# Shaping a helical minibinder for a phasin

The target is a phasin family protein from Rhodocyclales, possibly a single domain of it. Phasins coat the polyester storage granules of bacteria. The site is a long helical surface, largely hydrophobic, with scattered polar and charged side chains.

Target sequence: MTNQPTFQKLAETAHKGAEHFHACAQIALDASEKLLAINFGAARSLCESVSASPAPLVGTDIQDTLARQAAAHGRSMEQLGDYVRRVNEVCLEAQSEMMELGSRQFEQLQASMNALLHEARKVSPLATDTDSESRSRAMRKAA

The binder is an 88-residue miniprotein, and all changes are made to it.

Starting design: GLARFRRRLARFRESYEEFDRALERAEDDGSPDTIRELYAAAREFYDEFEELFLFLLEFFDYLDYLRRFNRFFFDFFFGGGRRRRRRR

Computed backbone of the complex, before any changes:
Amino acid sequence: MTNQPTFQKLAETAHKGAEHFHACAQIALDASEKLLAINFGAARSLCESVSASPAPLVGTDIQDTLARQAAAHGRSMEQLGDYVRRVNEVCLEAQSEMMELGSRQFEQLQASMNALLHEARKVSPLATDTDSESRSRAMRKAA
Amino acid sequence: GLARFRRRLARFRESYEEFDRALERAEDDGSPDTIRELYAAAREFYDEFEELFLFLLEFFDYLDYLRRFNRFFFDFFFGGGRRRRRRR
Repeated sequence: MTNQPTFQKLAETAHKGAEHFHACAQIALDASEKLLAINFGAARSLCESVSASPAPLVGTDIQDTLARQAAAHGRSMEQLGDYVRRVNEVCLEAQSEMMELGSRQFEQLQASMNALLHEARKVSPLATDTDSESRSRAMRKAA
Repeated sequence: GLARFRRRLARFRESYEEFDRALERAEDDGSPDTIRELYAAAREFYDEFEELFLFLLEFFDYLDYLRRFNRFFFDFFFGGGRRRRRRR
């Protein structure tokens, strides 16, 4: 019973940390999926514009061909500008939120973990087994 | 890839749930064995937290590089500075 406030604080920190990182990870997944979809959409639109162009530019109507390519390039650049703007906003917002949340939760969790380790060492001299178990866990979960 | 990231997120959640169960046992029993188990579960959760955090930092470092590169093109074509708010 003497360790109840420490356990409650650790549980509260872990719960908030888990919720915050899960939310940040979902934001990162959403951003990655949106970026991938936007990239494929932009690439697809560009390929369709190039395929609609006249095949060879051999010898005739070169000014008309250049004008059509310039117009297609202008449309593509407008789409690229909108794409770049969306990407920049999503990435900056997600990165800022995740870094802010991660640093605060990491520090709080580390402090609570050290307090728990200190209390556990008073009743258990085998605290070092945890480091070995962490490596084995990483190998098992990676499989 | 995204599949690896999803697997790492699942491991993070599993480690939290294991920690939560170990905490309940330690609060209910309080014996040195349950406290040792709580310490081990807390350490595992801390390791998964750290690994996920480092993975996200590396991923967002790459996104920040793309953002800077894309912002250069945006400023070049549109004269800089103008942004649309995401919620609009």

The structures and binding effects described here are model predictions, and experiments might show something different.

## The binder's two helices

The starting design has no reliably modelled position on the target, so its contacts are unknown. Trial 1 combines Y39E, E50R and F69R in the second helix, trading two aromatic rings for charges and reversing another charge. Predicted binding stays about the same. The variant is no more clearly placed, and the start remains the best design so far.

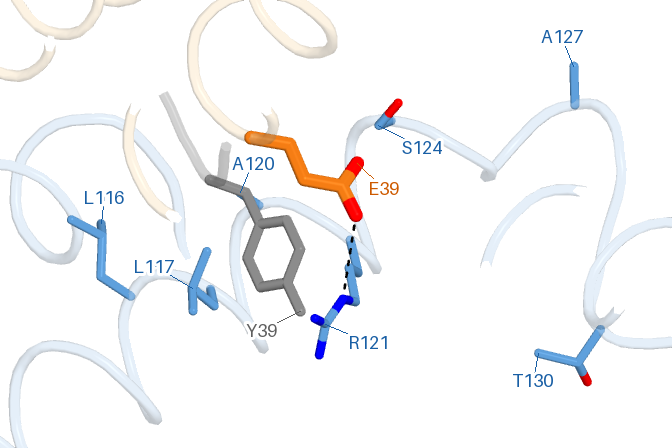
Y39E is shown with target residues including Leu117, Ala120 and Arg121, with the old side chain gray, the new one orange and the target's residues blue. Throughout, dashed lines are the polar contacts of just the one model drawn; the text goes by what most predictions agree on, which may be fewer bonds.

Trial 2, F19S, replaces a large ring in the first helix with a small polar group. It is predicted to leave binding essentially unchanged. Ser19 makes no lasting contact with the target, and the change is dropped.

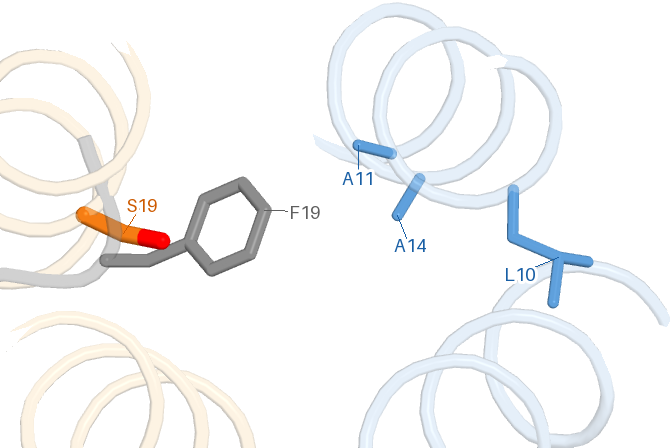
F19S is shown with the target's Leu10, Ala11 and Ala14.

In trial 3, E27V swaps an acid in the first helix for a branched hydrophobic residue. Predicted binding hardly moves. The placement remains uncertain, and Glu27 stays.

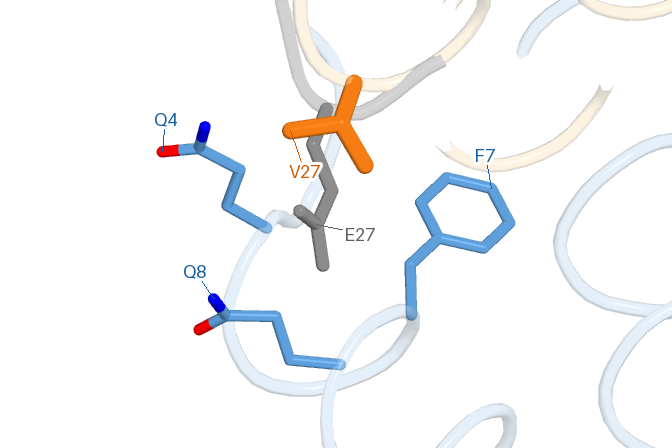
E27V is shown with the target's Gln4, Phe7 and Gln8.

Trial 4, L63E, puts an acid in place of a leucine in the second helix. The change is predicted to impair binding and is discarded. A charge may be costly on a hydrophobic face, but there is no dependable model of the complex to confirm this.

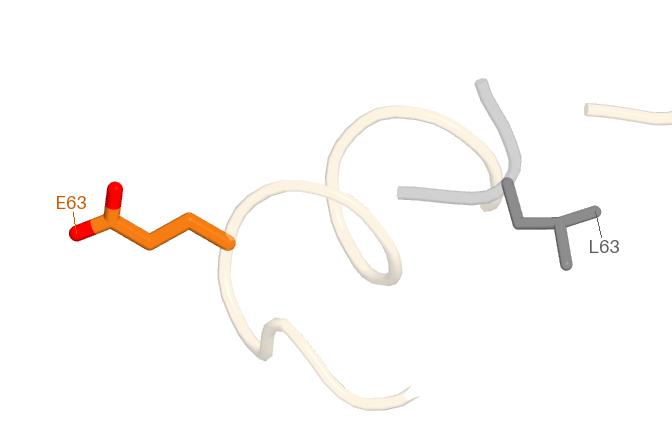
L63E is shown with the old binder overlaid on the new pose, and no target residue is near enough to be drawn.

Trial 5 brings together Y46V, D47L and F49T, shrinking two aromatic residues and removing an acid midway along the second helix. The set has no appreciable predicted effect on binding. The binder's position is still unresolved, and none of the three is kept.

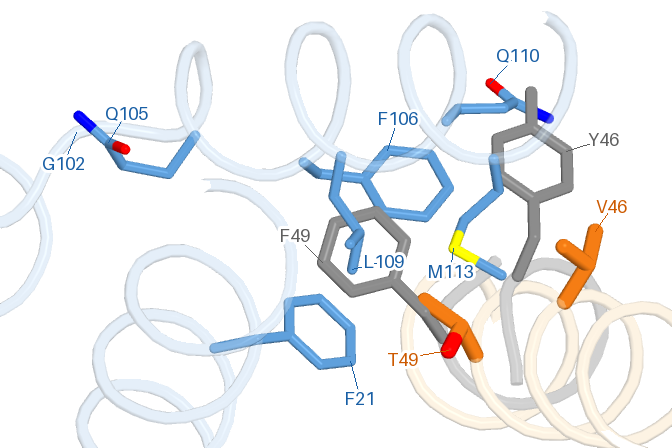
F49T and Y46V are shown with target residues including Phe21, Phe106 and Met113.

Trial 6 combines Y39V, A40L and L63Y, redistributing bulk along the same helix. Together they are predicted to diminish binding. With no trustworthy contacts to compare, the cause is unclear, and the starting design stands.

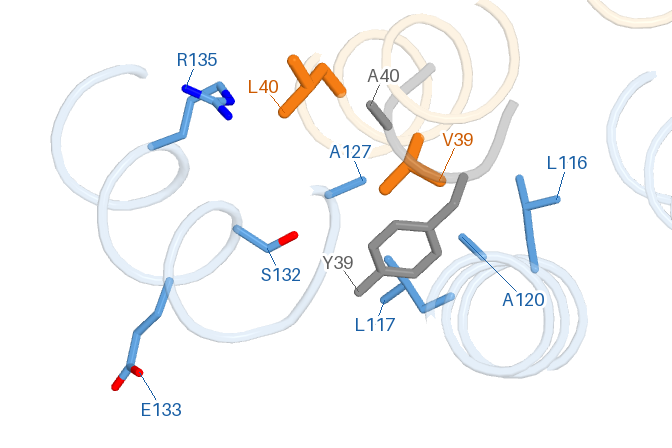
Y39V and A40L are shown with target residues including Leu116, Leu117 and Ala120.

## Around the target's Phe21

Trial 7 makes F49S, F53A and R67Q, cutting back two rings a helical turn apart and neutralizing an arginine. None of the old residues has known contacts. The combination is predicted to improve binding, and it becomes the best design so far.

The binder now takes a defined position. Ala53 rests against the target's Phe21, and Ser49 grazes the same ring. Farther along, Gln67 touches the target's Leu92 and forms a hydrogen bond with its Gln95. Small side chains plausibly leave room for the target's ring where two phenylalanines would crowd it, although no change can be credited alone.

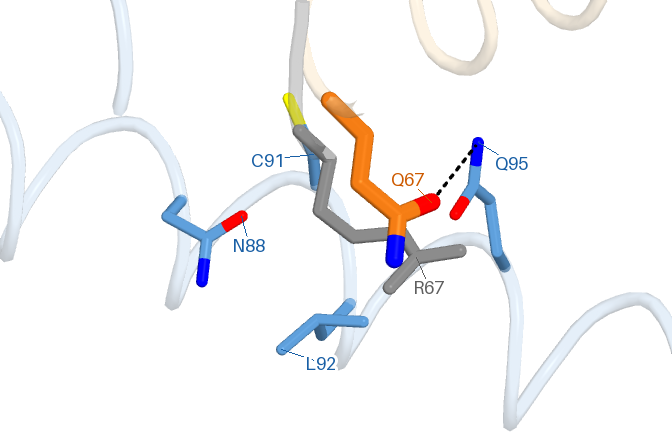
R67Q is shown with the target's Asn88, Cys91, Leu92 and Gln95.

Trial 8, E51Y, replaces a second-helix glutamate that has no persistent target contact. Binding is predicted to be much as before. Tyr51 also finds no partner, which probably explains the small effect. Elsewhere, the binder's Tyr46 gains a hydrogen bond to the target's Asn114, while Gln67 parts from the target's Leu92. The change is not retained.

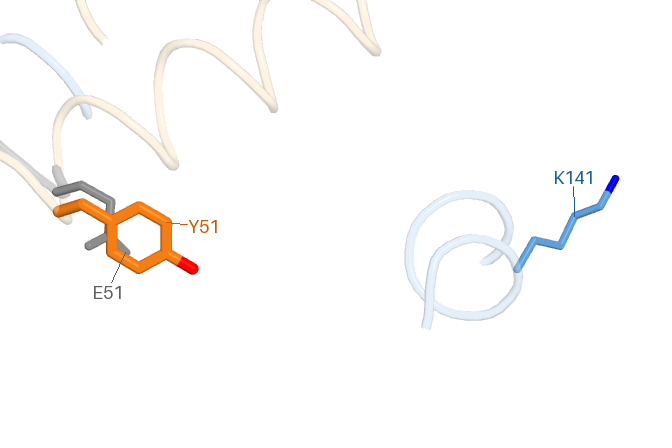
E51Y is shown with the target's Lys141.

Trial 9 combines E27V, L52N and L56K. The binder's Glu27, Leu52 and Leu56 lie against the target's Phe7, Phe21 and Cys24, respectively. The set is predicted to impair binding severely and is rejected. The binder loses its defined position. An amide and a charge are likely poor substitutes for leucines that cover nonpolar surface, though the trial cannot apportion the loss.

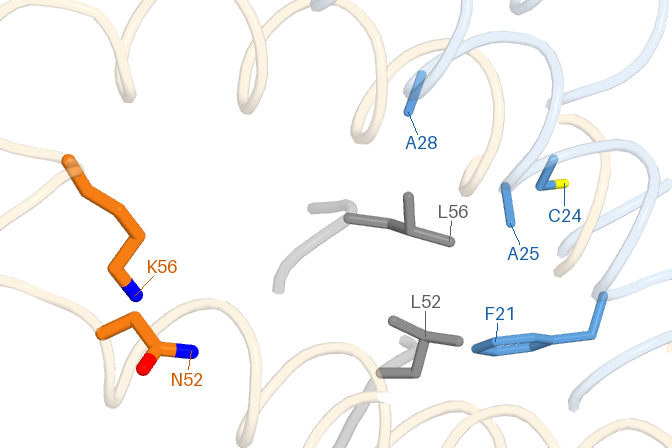
L56K and L52N are overlaid on the earlier design's pose, with the target's Phe21, Cys24, Ala25 and Ala28.

Trial 10 makes F19Y, A53R and L63S. The binder's Phe19 meets the target's Leu10 and Ala14, Ala53 meets its Phe21, and Leu63 its Cys91. A steep fall in binding is predicted, and all three changes are dropped. The complex can no longer be modelled reliably. Each change adds polarity at a nonpolar contact, and arginine also returns bulk to position 53, so any of them could be responsible.

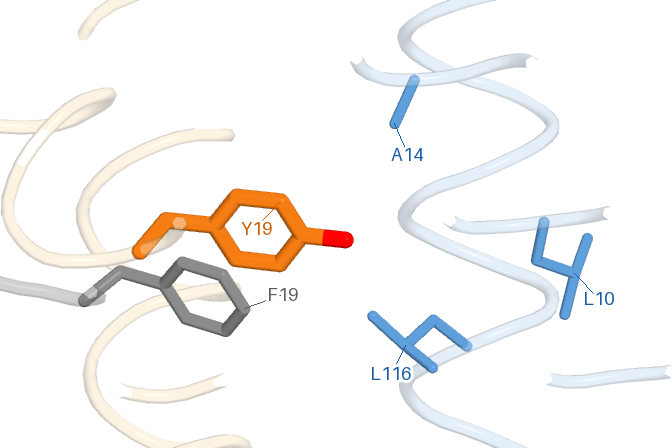
F19Y is shown with the target's Leu10, Ala14 and Leu116.

## The target's Phe7, Leu10 and Ala14

Trial 11, F19M, exchanges the ring that lies on the target's Leu10 and Ala14 for a flexible hydrophobic chain. It is predicted to diminish binding, so Phe19 stays. The binder's placement becomes uncertain, suggesting that hydrophobicity alone is insufficient here.

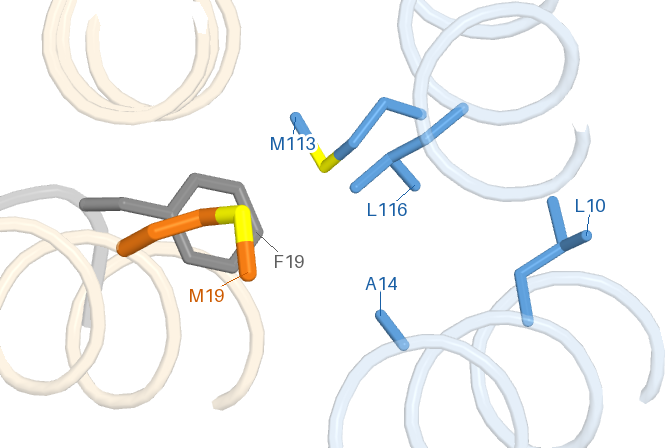
F19M is shown with the target's Leu10, Ala14, Met113 and Leu116.

In trial 12, A26K lengthens and charges a first-helix residue that touches the target's Phe7. Weaker binding is predicted, and the change is set aside. Lys26 still reaches that ring, and the binder's Ala53 gains contact with the target's Phe106. However, the binder's Glu27 loses the target's Phe7, and its Phe78 loses the target's Leu80. The longer side chain may shift the binder enough to loosen both ends of the interface.

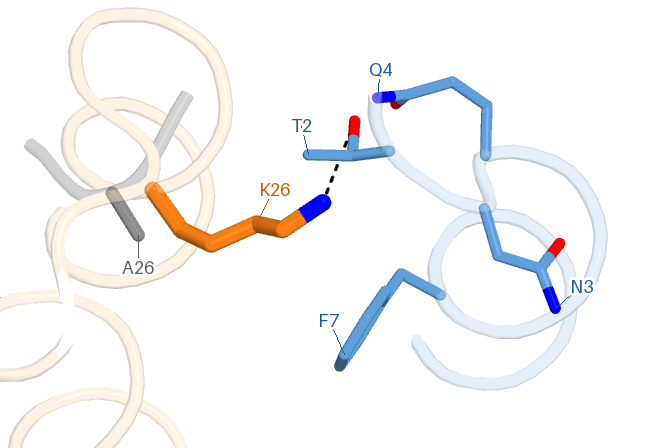
A26K is shown with the target's Thr2, Asn3, Gln4 and Phe7.

Trial 13, F19N, offers the target's Leu10 and Ala14 a small amide in place of the ring. This is predicted to impair binding and is not kept. No clear placement survives, probably because asparagine cannot cover the same nonpolar patch.

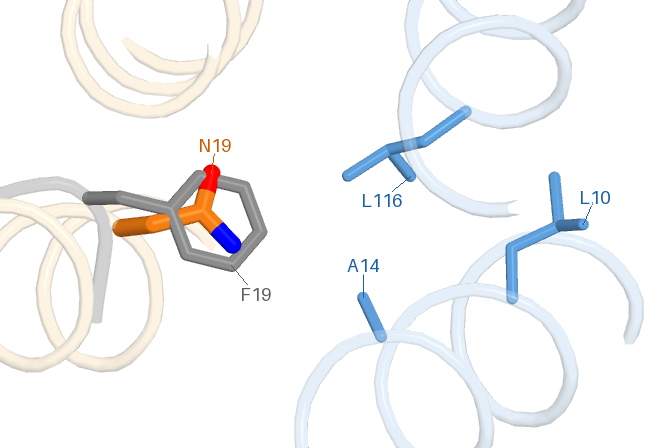
F19N is shown with the target's Leu10, Ala14 and Leu116.

Trial 14, F19V, puts a short, branched hydrophobic residue at the same contact. It is predicted to diminish binding greatly, and Phe19 is retained. Again the binder's position is unresolved. Valine has little reach and favors helices less, which may explain why it fares worse than methionine. Taken together, these variants suggest a need for the broad, flat ring. F19S may have seemed harmless because the starting design had no settled interface to lose.

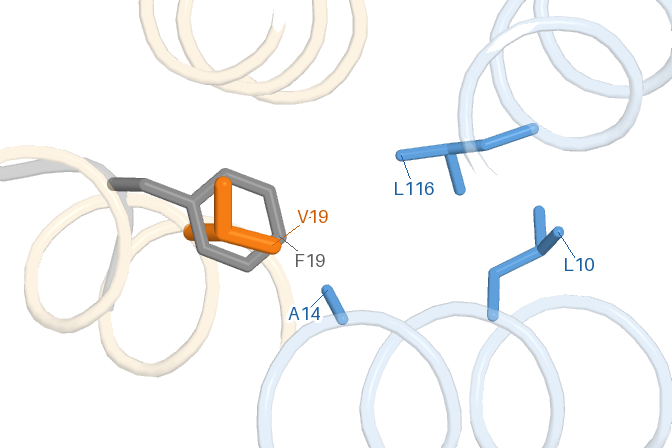
F19V is shown with the target's Leu10, Ala14 and Leu116.

## The later turns of the second helix

Trial 15, L63M, replaces the leucine touching the target's Cys91 with an unbranched residue of similar size. The change is predicted to impair binding and is discarded. The binder is no longer placed with confidence. Glutamate, tyrosine and serine also appeared here in variants that lost ground, the latter two alongside other changes, so leucine's shape probably matters as well as its hydrophobicity.

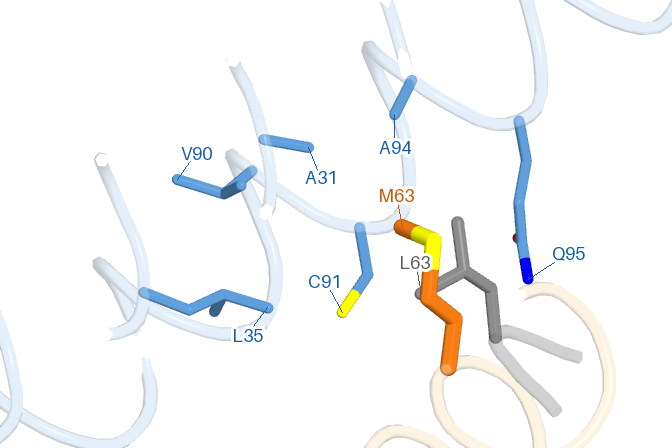
L63M is shown with target residues including Leu35, Cys91 and Ala94.

In trial 16, F59Q substitutes an amide for the ring lying across the target's Ala28 and Ala31. Predicted binding drops sharply, and the change is rejected. The modelled complex loses its definition. Alanines leave a shallow nonpolar surface that a ring can cover well, whereas glutamine probably covers less and buries polar atoms.

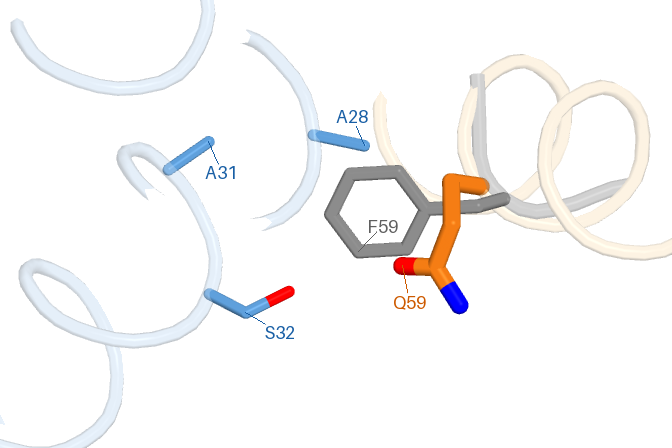
F59Q is overlaid on the earlier design's pose, with the target's Ala28, Ala31 and Ser32.

Trial 17 makes F69R by itself, at a position where phenylalanine has no lasting target contact. It is predicted to boost binding, giving a new best design so far. Arg69 only brushes the target's Tyr83. The binder's Leu66 gains contacts with the target's Leu35 and Val87, and its Arg36 with the target's Leu126, while Gln67 leaves the target's Leu92.

Removing an unused hydrophobic ring may help the binder favor one orientation. The same change was part of trial 1, with no net predicted effect, so its benefit seems to depend on the rest of the sequence.

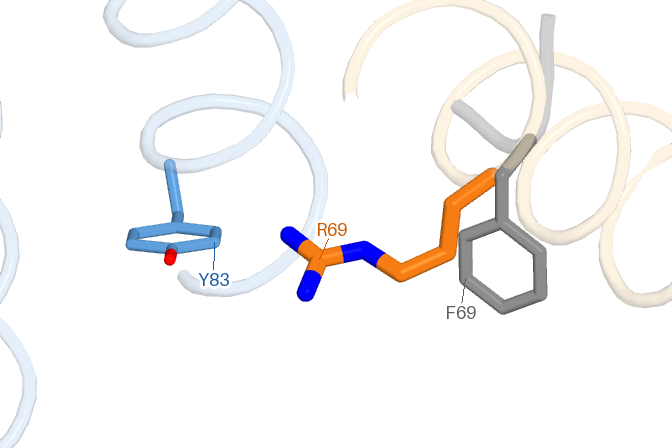
F69R is shown with the target's Tyr83.

## Beside the target's His15

Trial 18, Y16F, removes the hydroxyl from a first-helix ring that contacts the target's Ala14, His15 and Ala18. The change is predicted to improve binding greatly and is carried forward.

Phe16 keeps the same partners. The binder's Asp20 gains a hydrogen bond to the target's His15, and its Ile35 now meets the target's Phe7 and Leu126. The binder's Phe19, Arg36 and Phe45 lose contact with the target's Leu116, Leu126 and Met113, respectively. The hydroxyl may have been awkward to bury, and its removal may let the helix settle, but the contacts alone do not explain so large a gain.

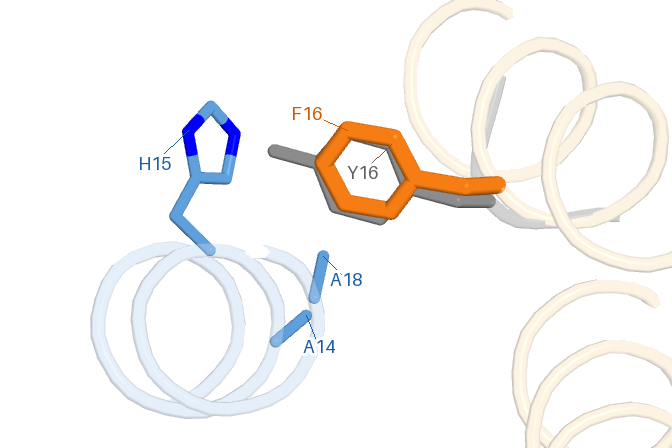
Y16F is shown with the target's Ala14, His15 and Ala18.

## The whole interface

The best design overall carries Y16F, F49S, F53A, R67Q and F69R. It is predicted to bind far better than the start, with a confidently modelled interface.

Final design: GLARFRRRLARFRESFEEFDRALERAEDDGSPDTIRELYAAAREFYDESEELALFLLEFFDYLDYLQRRNRFFFDFFFGGGRRRRRRR

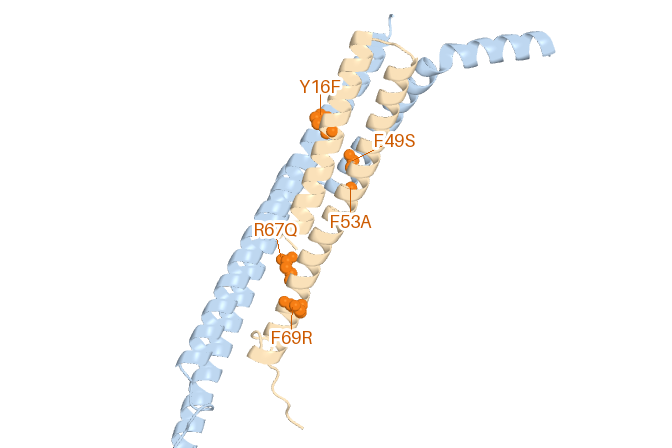
The final complex is shown with the target pale blue, the binder pale orange and the side chains that differ from the start as orange spheres.

The predictions favor a long hydrophobic face spread over both binder helices. Phenylalanine is preferred at binder positions 16, 19 and 59, where rings cover the target's alanine-rich surfaces. Position 63 favors leucine against the target's Cys91. Leucines at 52 and 56 also appear useful, although they were changed only as part of a group.

Where the target presents rings of its own, small binder residues seem to fit: Ala26 beside its Phe7, and Ser49 and Ala53 beside its Phe21. Polar residues supply modelled hydrogen bonds, from the binder's Asp20 to the target's His15 and from its Gln67 to the target's Gln95. At the margin, position 69 favors arginine over phenylalanine.

The predictions argue against adding charge or polarity within the hydrophobic face, crowding the target's rings, or assuming that one hydrophobic side chain can stand in for another.